# Fitting a nanobody to ribosomal protein uL23

Let's begin with the surface our nanobody covered on its target, large ribosomal subunit protein uL23. A short strand near the N-terminus ran through the site, flanked by helices and loops, with hydrophobic side chains among scattered charges. All the structures and binding outcomes you'll hear about were estimated by computation, and none was measured.

The target sequence: MDPYDIILHPYVTEKTMRMIEENNALQFVVRMDANKKMIKEAVEKIFNVKVEKVNTRITKKGKIAVVKLTPEYKAEDIGMRIGIF

The starting nanobody: QVQLVESGGGLVQAGGSLRLSCAASGRGLVILEQGWYRQAPGKQRELVAAIDFLGRTNYGDFVKGRFTISRGNAKNTVYLQMNSLSVEDTAVYYCAARVIPPLRDPDDGHEFDDYWGQGTQVTVSS

The predicted pose of the binder on its target:
């Protein structure tokens, strides 16, 4: 599956923006059929980073992935790259 | 409020090149996709090129490798390099962006807003 088809868009709220700095984590809406391994690999390939942990939850708006980066990477840099900041 | 400002249009001879730029500005702006559409008189607006927040590009079939969209170092700015222009490329070129508005509660039926620039005329003479 193409990594670019797995990640649909960033999940942006005031809280998720604070979590970028506080938790070194980004949130994305992802394909409903994507599992944690697929999401981790997609984020690592697209952004050239290492992912420490992926958690997912199902909502009315779709599947939300919380993607925490390993400490040597800053989620804030990805946020700036994709235009969140 | 989001503003899109195009520049770089003008008159060019067939076979020539132009580079268009589009800068998006606005408070708390998150752009999902930004790009260019064109419209010639009496025709429907059609996709020229777009680039999404992940960097993936999409081109209209008529482009045939002649145009390249890229993201600039400046935030929320894209460029369209147009090479090998022909008379059939004459049109008004509009910058467009699909955005997530700031301060929107995602649980309120997360909607995307589309914005359009004023357009820039590209005229290709034979």
């Amino acid at each position: 599956m193409d990594p670019y088809d797995i990640i649909l868009h960033p999940y942006v709220t005031e809280k998720t923006m604070r979590m970028i700095e506080e938790n070194n984590a980004l949130q994305f809406v992802v394909r409903m059929d994507a599992n944690k391994k697929m999401i981790k690999e997609a984020v690592e390939k697209i952004f050239n980073v290492k992912v420490e942990k992926v958690n997912t939850r199902i909502t009315k708006k779709g599947k939300i992935a919380v993607v925490k980066l390993t400490p040597e990477y800053k989620a804030e840099d990805i946020g700036m790259r994709i235009g969140i900041f | 409020q989001v503003q899109l400002v195009e520049s770089g249009g003008g008159l060019v001879q067939a076979g020539g090149s132009l580079r268009l730029s589009c800068a998006a500005s606005g408070r708390g702006l998150v752009i999902l996709e930004q790009g260019w559409y064109r419209q010639a008189p009496g025709k429907q607006r059609e996709l020229v090129a777009a680039i999404d927040f992940l960097g993936r590009t999409n081109y209209g079939d008529f482009v045939k490798g002649r145009f390249t969209i890229s993201r600039g170092n400046a935030k929320n700015t894209v460029y369209l390099q147009m090479n090998s222009l022909s008379v059939e490329d004459t049109a008004v070129y509009y910058c467009a962006a699909r955005v997530i508005p700031p301060l929107r509660d995602p649980d309120d039926g997360h909607e995307f807003d589309d914005y359009w620039g004023q357009g820039t005329q590209v005229t290709v003479s034979s």

I'll number each chain sequentially, without an antibody numbering scheme. At the start, the binder's second recognition loop, CDR2, laid F53 across the strand, with L54 and R56 against nearby helices. Binder V30 and L32 in CDR1, I100 and F112 in CDR3, and framework K75 also met the target. Each design was made from the best sequence so far, which I'll call the parent sequence, and compared with it.

## 1. V30W

Introduced into CDR1, V30W lowered the predicted affinity. The valine had rested against target V12, whereas the tryptophan variant could not be placed reliably. The large indole may simply have lacked room, and the swap was dropped.

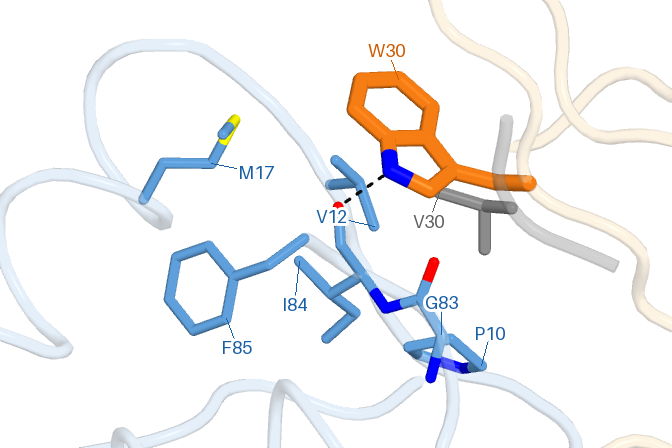
V30W near target V12, M17 and I84, with the old side chain in gray, the new one in orange and target residues in blue. Throughout, dashed lines are the polar contacts of just the one model drawn; the text counts only contacts that most of the models share.

## 2. F53L/D107K

Once F53L/D107K was in the sequence, computed affinity was far lower. Binder F53 had covered target L8, H9, P10 and I82, while binder D107 only grazed target K61. No dependable binding arrangement emerged. Losing the ring or bringing two lysines together could each have hurt, and neither swap was kept.

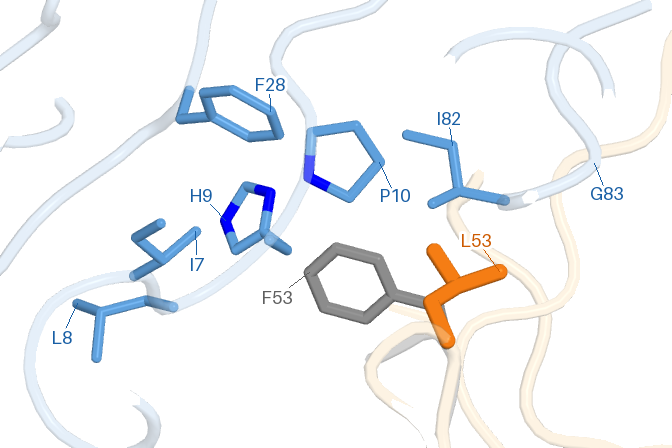
F53L, with the variant laid onto the earlier design's pose, beside target L8, H9, P10 and I82.

## 3. F53Y/H110V

The F53Y/H110V variant was compared with the parent sequence, and its predicted binding was worse. Tyrosine added a hydroxyl to a ring that had occupied a mostly nonpolar patch, while binder H110 had only brushed target H9 and K61. Burying a hydroxyl can be costly, but with two swaps and an uncertain structure, that remained a guess. The parent stood.

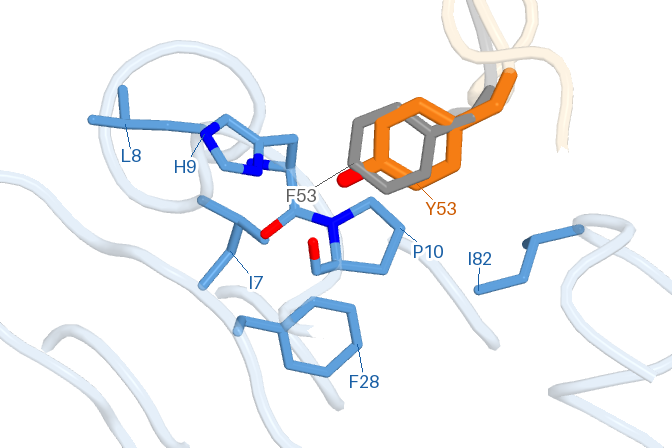
F53Y among target L8, H9, P10, F28 and I82.

## 4. L54R/R104E

Putting L54R/R104E into the binder compromised its expected affinity. Binder L54 had nestled among target Y4, I7, I46 and F47, and binder R104 had no lasting partner. The variant found no clear placement, plausibly because a charged arginine suited that hydrophobic cluster poorly. Both swaps were discarded.

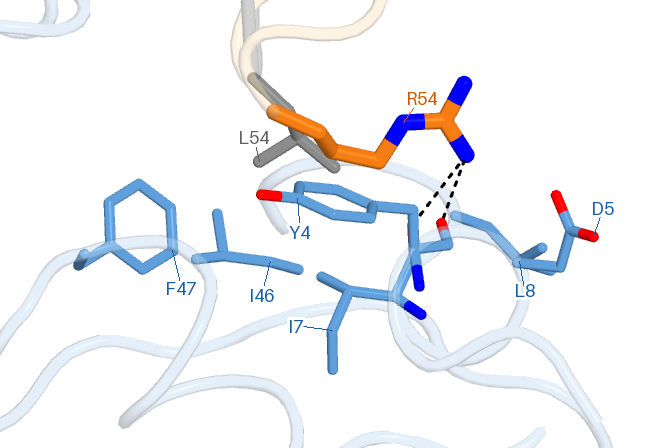
L54R beside target Y4, I7, I46 and F47.

## 5. F53L/L54I

With F53L/L54I in place, modelled affinity fell sharply. Together, these CDR2 neighbors had spanned the target's strand and the helical cluster around its I46 and F47. Both stayed hydrophobic, yet the complex became uncertain, suggesting that shape mattered as well as greasiness. The parent sequence was retained.

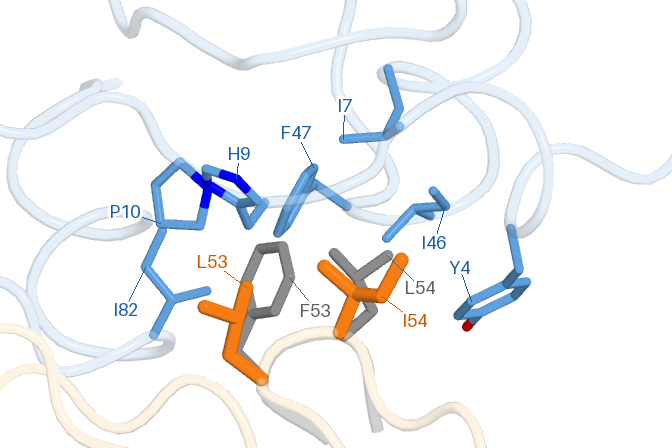
F53L/L54I with target Y4, H9, P10, I46, F47 and I82.

## 6. F53W/F112E

Set against the parent sequence, F53W/F112E was predicted to bind worse. Both binder phenylalanines had leaned on target H9, and their replacements yielded no trustworthy arrangement. Tryptophan may have crowded the strand, or glutamate may have left that histidine poorly covered. Neither went forward.

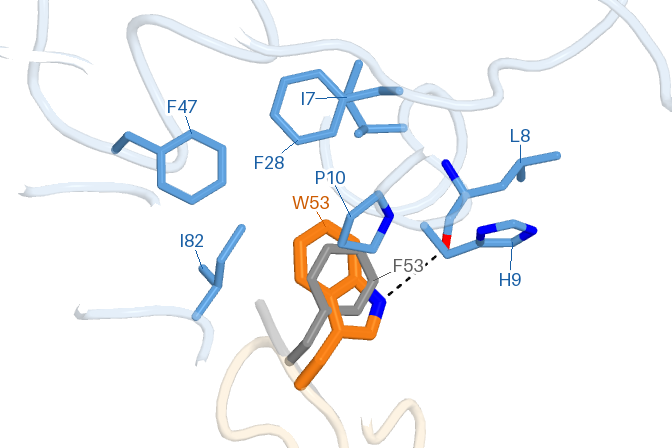
F53W near target H9, P10, F28, F47 and I82.

## 7. R56Y

On its own, R56Y gave a weaker computed affinity. The binder's arginine had formed a salt bridge with target D5, lain against target Y4 and hydrogen-bonded to its backbone. Tyrosine could not supply the positive charge, which probably mattered, although its own contacts could not be established. Arginine stayed.

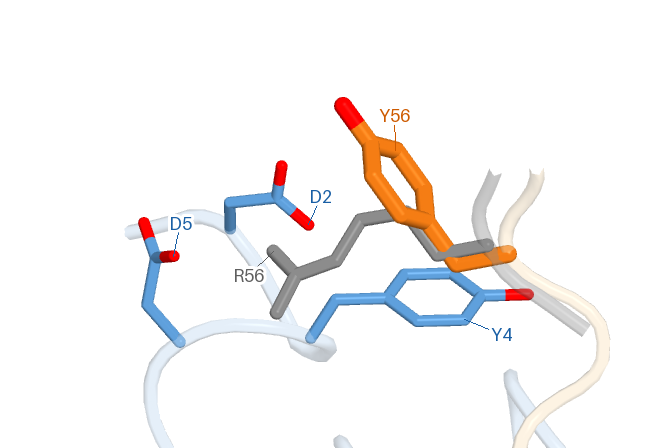
R56Y beside target D2, Y4 and D5.

## 8. F53L

Once F53L alone was in the sequence, predicted affinity was far lower, and no reliable complex formed in the model. Here you have the swap from designs 2 and 5 in isolation, and it sufficed for a large loss. Leucine presumably could not replace the ring's broad, flat face against target L8, H9, P10 and I82. It was rejected.

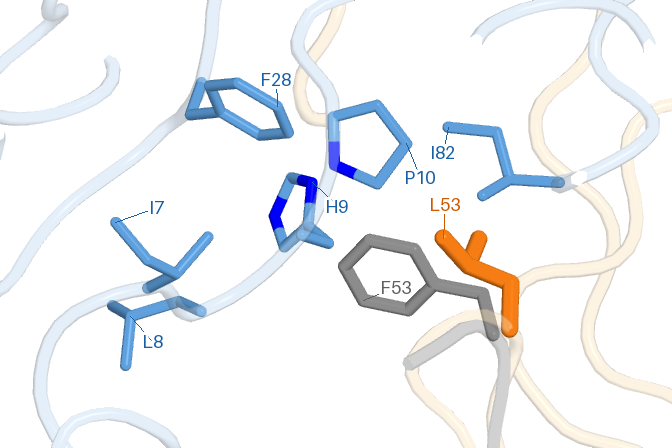
F53L among target L8, H9, P10 and I82.

## 9. F53I

The F53I variant was weighed against the parent sequence, and its modelled binding was worse. The ring's contacts with the target's strand gave way to an uncertain placement, again suggesting that an aliphatic side chain fitted poorly. The contacts did not explain why isoleucine cost less than leucine. Phenylalanine remained.

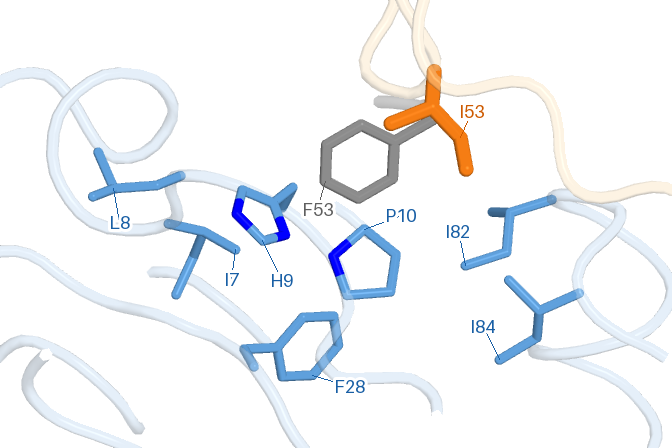
F53I with target L8, H9, P10, I82 and I84.

## 10. L54Y/G109P

Introduced together, L54Y/G109P severely compromised the predicted affinity. Tyrosine may have been too large for the leucine's place beside target I46 and F47. Equally, proline may have restricted CDR3 where a flexible glycine had skimmed target K61. The structure was too doubtful to decide, and both swaps were dropped.

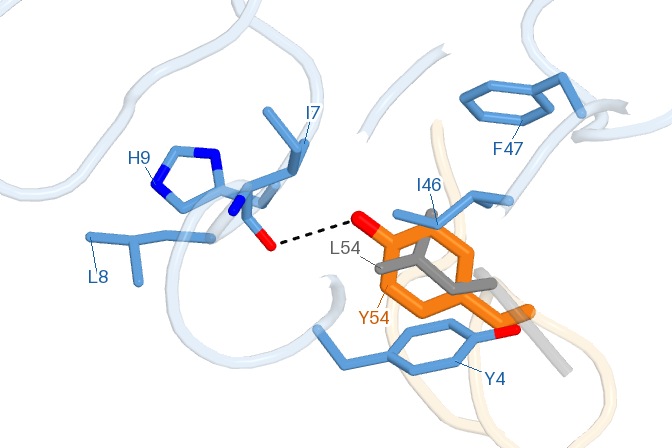
L54Y near target Y4, I7, I46 and F47.

## 11. R56L

With R56L in the sequence, expected affinity was lower and the binder's position was unclear. Leucine's side chain could offer neither the salt bridge to target D5 nor the hydrogen bond to target Y4. Like the tyrosine result, this pointed to a need for arginine's charged tip, and the parent stood.

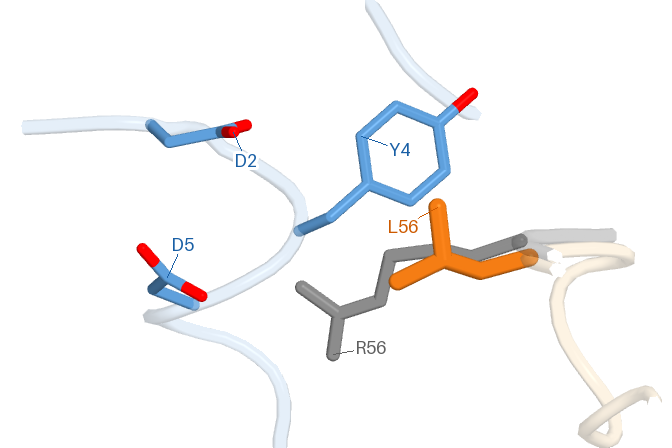
R56L next to target D2, Y4 and D5.

## 12. V30I/L54V

Compared with the parent sequence, V30I/L54V was computed to bind worse. One swap enlarged the side chain facing target V12, and the other shortened the one reaching target Y4, I7, I46 and F47. Crowding at the first site or a gap at the second seemed possible, but no dependable structure distinguished them. Neither was kept.

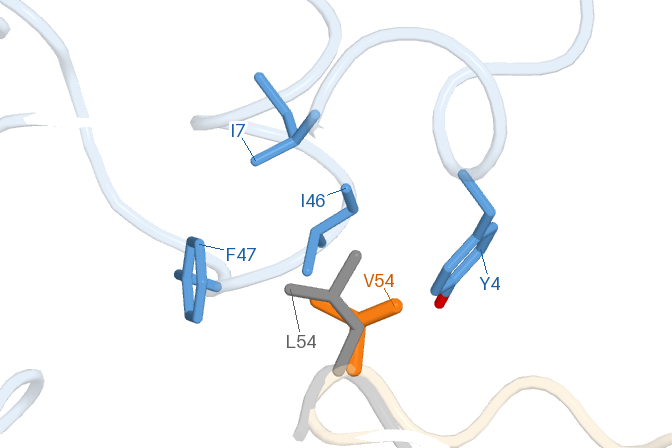
L54V among target Y4, I7, I46 and F47.

## 13. P102I

Introduced into CDR3, P102I improved the predicted affinity. The proline had made no persistent contact, whereas isoleucine settled against target V12, T13 and M17.

Notice what happened around it. Binder L103 gained backbone-to-backbone hydrogen bonds with target V12 and E14, and the backbone of binder P106 bonded to target Y11. My reading is that the swap both added hydrophobic surface and freed the loop to lie along the target. This design became the parent sequence.

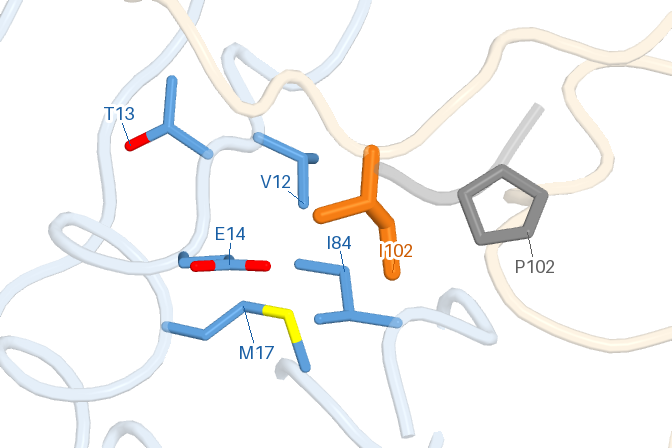
P102I beside target V12, T13, E14 and M17.

## 14. F53N/H110Y

Once F53N/H110Y was added, computed affinity was far lower, with no convincing placement. In the new parent, binder H110 had rested on target H9 and Y11, so tyrosine could have disturbed that fit. Given the earlier results, though, I would suspect the small, polar asparagine replacing the binder's F53 ring. The P102I parent was retained.

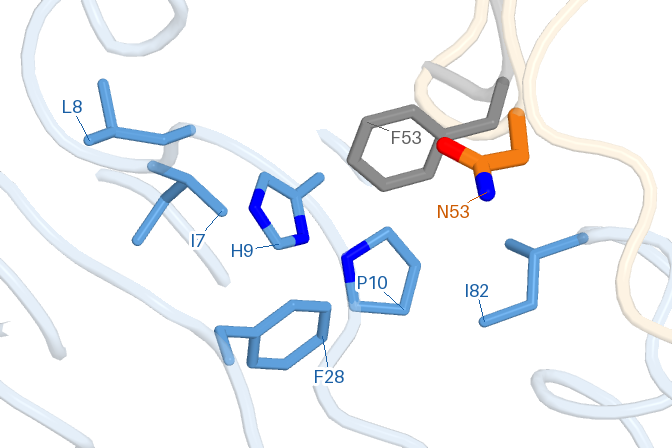
F53N near target L8, H9, P10 and I82.

## 15. L29F/G109E

The L29F/G109E variant was set against the parent sequence, and its predicted binding was better. Binder position 29 only grazed target G83, before and after. Binder E109 lightly touched target K60 as well as K61, so attraction between opposite charges may have helped. Elsewhere, binder R104 came to rest on target E14, and binder H110 on target V12. Neither swap could be credited alone, and both were carried forward.

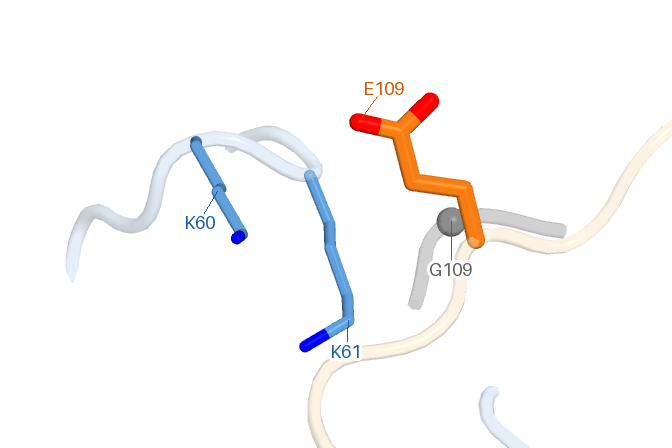
G109E with target K60 and K61.

## 16. P106E/H110I

Placed in that parent, P106E/H110I raised the modelled affinity. Binder position 106 kept its backbone hydrogen bond to target K61 but lost the one to Y11. Binder I110 lay against target H9, Y11 and K61, giving up the histidine's contact and hydrogen bond with V12.

Binder V30, I102 and R104 also lost touch with target V12, T13 and E14, respectively, so the contacts did not readily explain the gain. A better nonpolar fit, or more negative charge near the target's lysines, might have contributed. Both swaps joined the parent sequence.

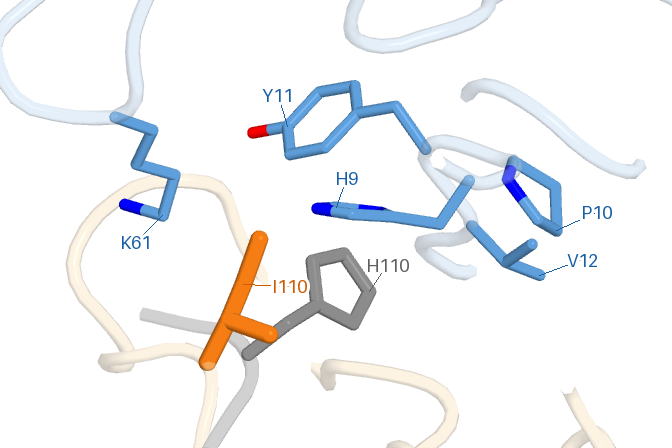
H110I beside target H9, Y11, V12 and K61.

## 17. L32N/L103F

With L32N/L103F in the sequence, predicted affinity was far lower. Binder L32 had sat against target H9 and P10, which asparagine scarcely reached. Binder F103 leaned on target E14 but lost the leucine's contact with T13 and its backbone hydrogen bonds to V12 and E14, perhaps because the ring displaced the loop.

New contacts from binder V30 to target V12 and binder F53 to target F28 evidently did not compensate. Either swap could have been responsible, and both were dropped.

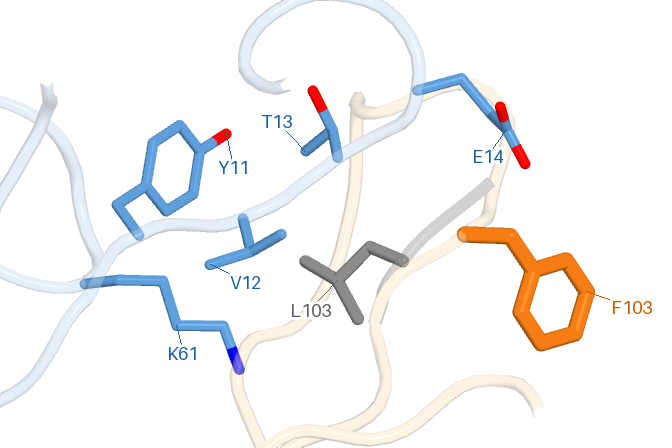
L103F near target V12, T13 and E14.

## What the predictions favored

The best sequence overall was design 16, which carried L29F/P102I/P106E/G109E/H110I. It was predicted to bind far better than the starting nanobody, with a confidently modelled interface.

Its sequence: QVQLVESGGGLVQAGGSLRLSCAASGRGFVILEQGWYRQAPGKQRELVAAIDFLGRTNYGDFVKGRFTISRGNAKNTVYLQMNSLSVEDTAVYYCAARVIPILRDEDDEIEFDDYWGQGTQVTVSS

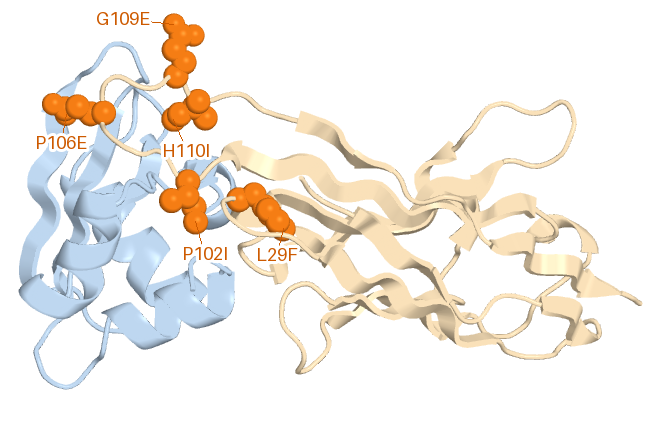
The whole final complex, with the target in pale blue, the binder in pale orange and the side chains that differ from the start as orange spheres.

So what did this target want? In the binder's CDR2, the predictions favored phenylalanine at 53 across the target's strand, and arginine at 56, which finally formed salt bridges with target D2 and D5. Leucine at 54 appeared to suit the hydrophobic cluster, although it was never changed alone. Binder L32, I100 and F112 supplied nonpolar cover around target H9 and P10, while binder V30 and K75 met the target's C-terminal end.

In CDR3, they favored isoleucine at 102 against target V12 and M17, with the backbone of binder L103 paired to target V12 and E14. Less certainly, because these arrived in double swaps, they favored binder F29 and I110, along with glutamates at 106 and 109 near target K61.

They argued against trading the binder's F53 for an aliphatic side chain or its R56 for an uncharged one, and against a bulky ring at 30. The double swaps also cautioned against other rings or a polar residue at 53, charge or a different size at 54, a polar residue at 32, and changes that pulled the CDR3 backbone away from the target.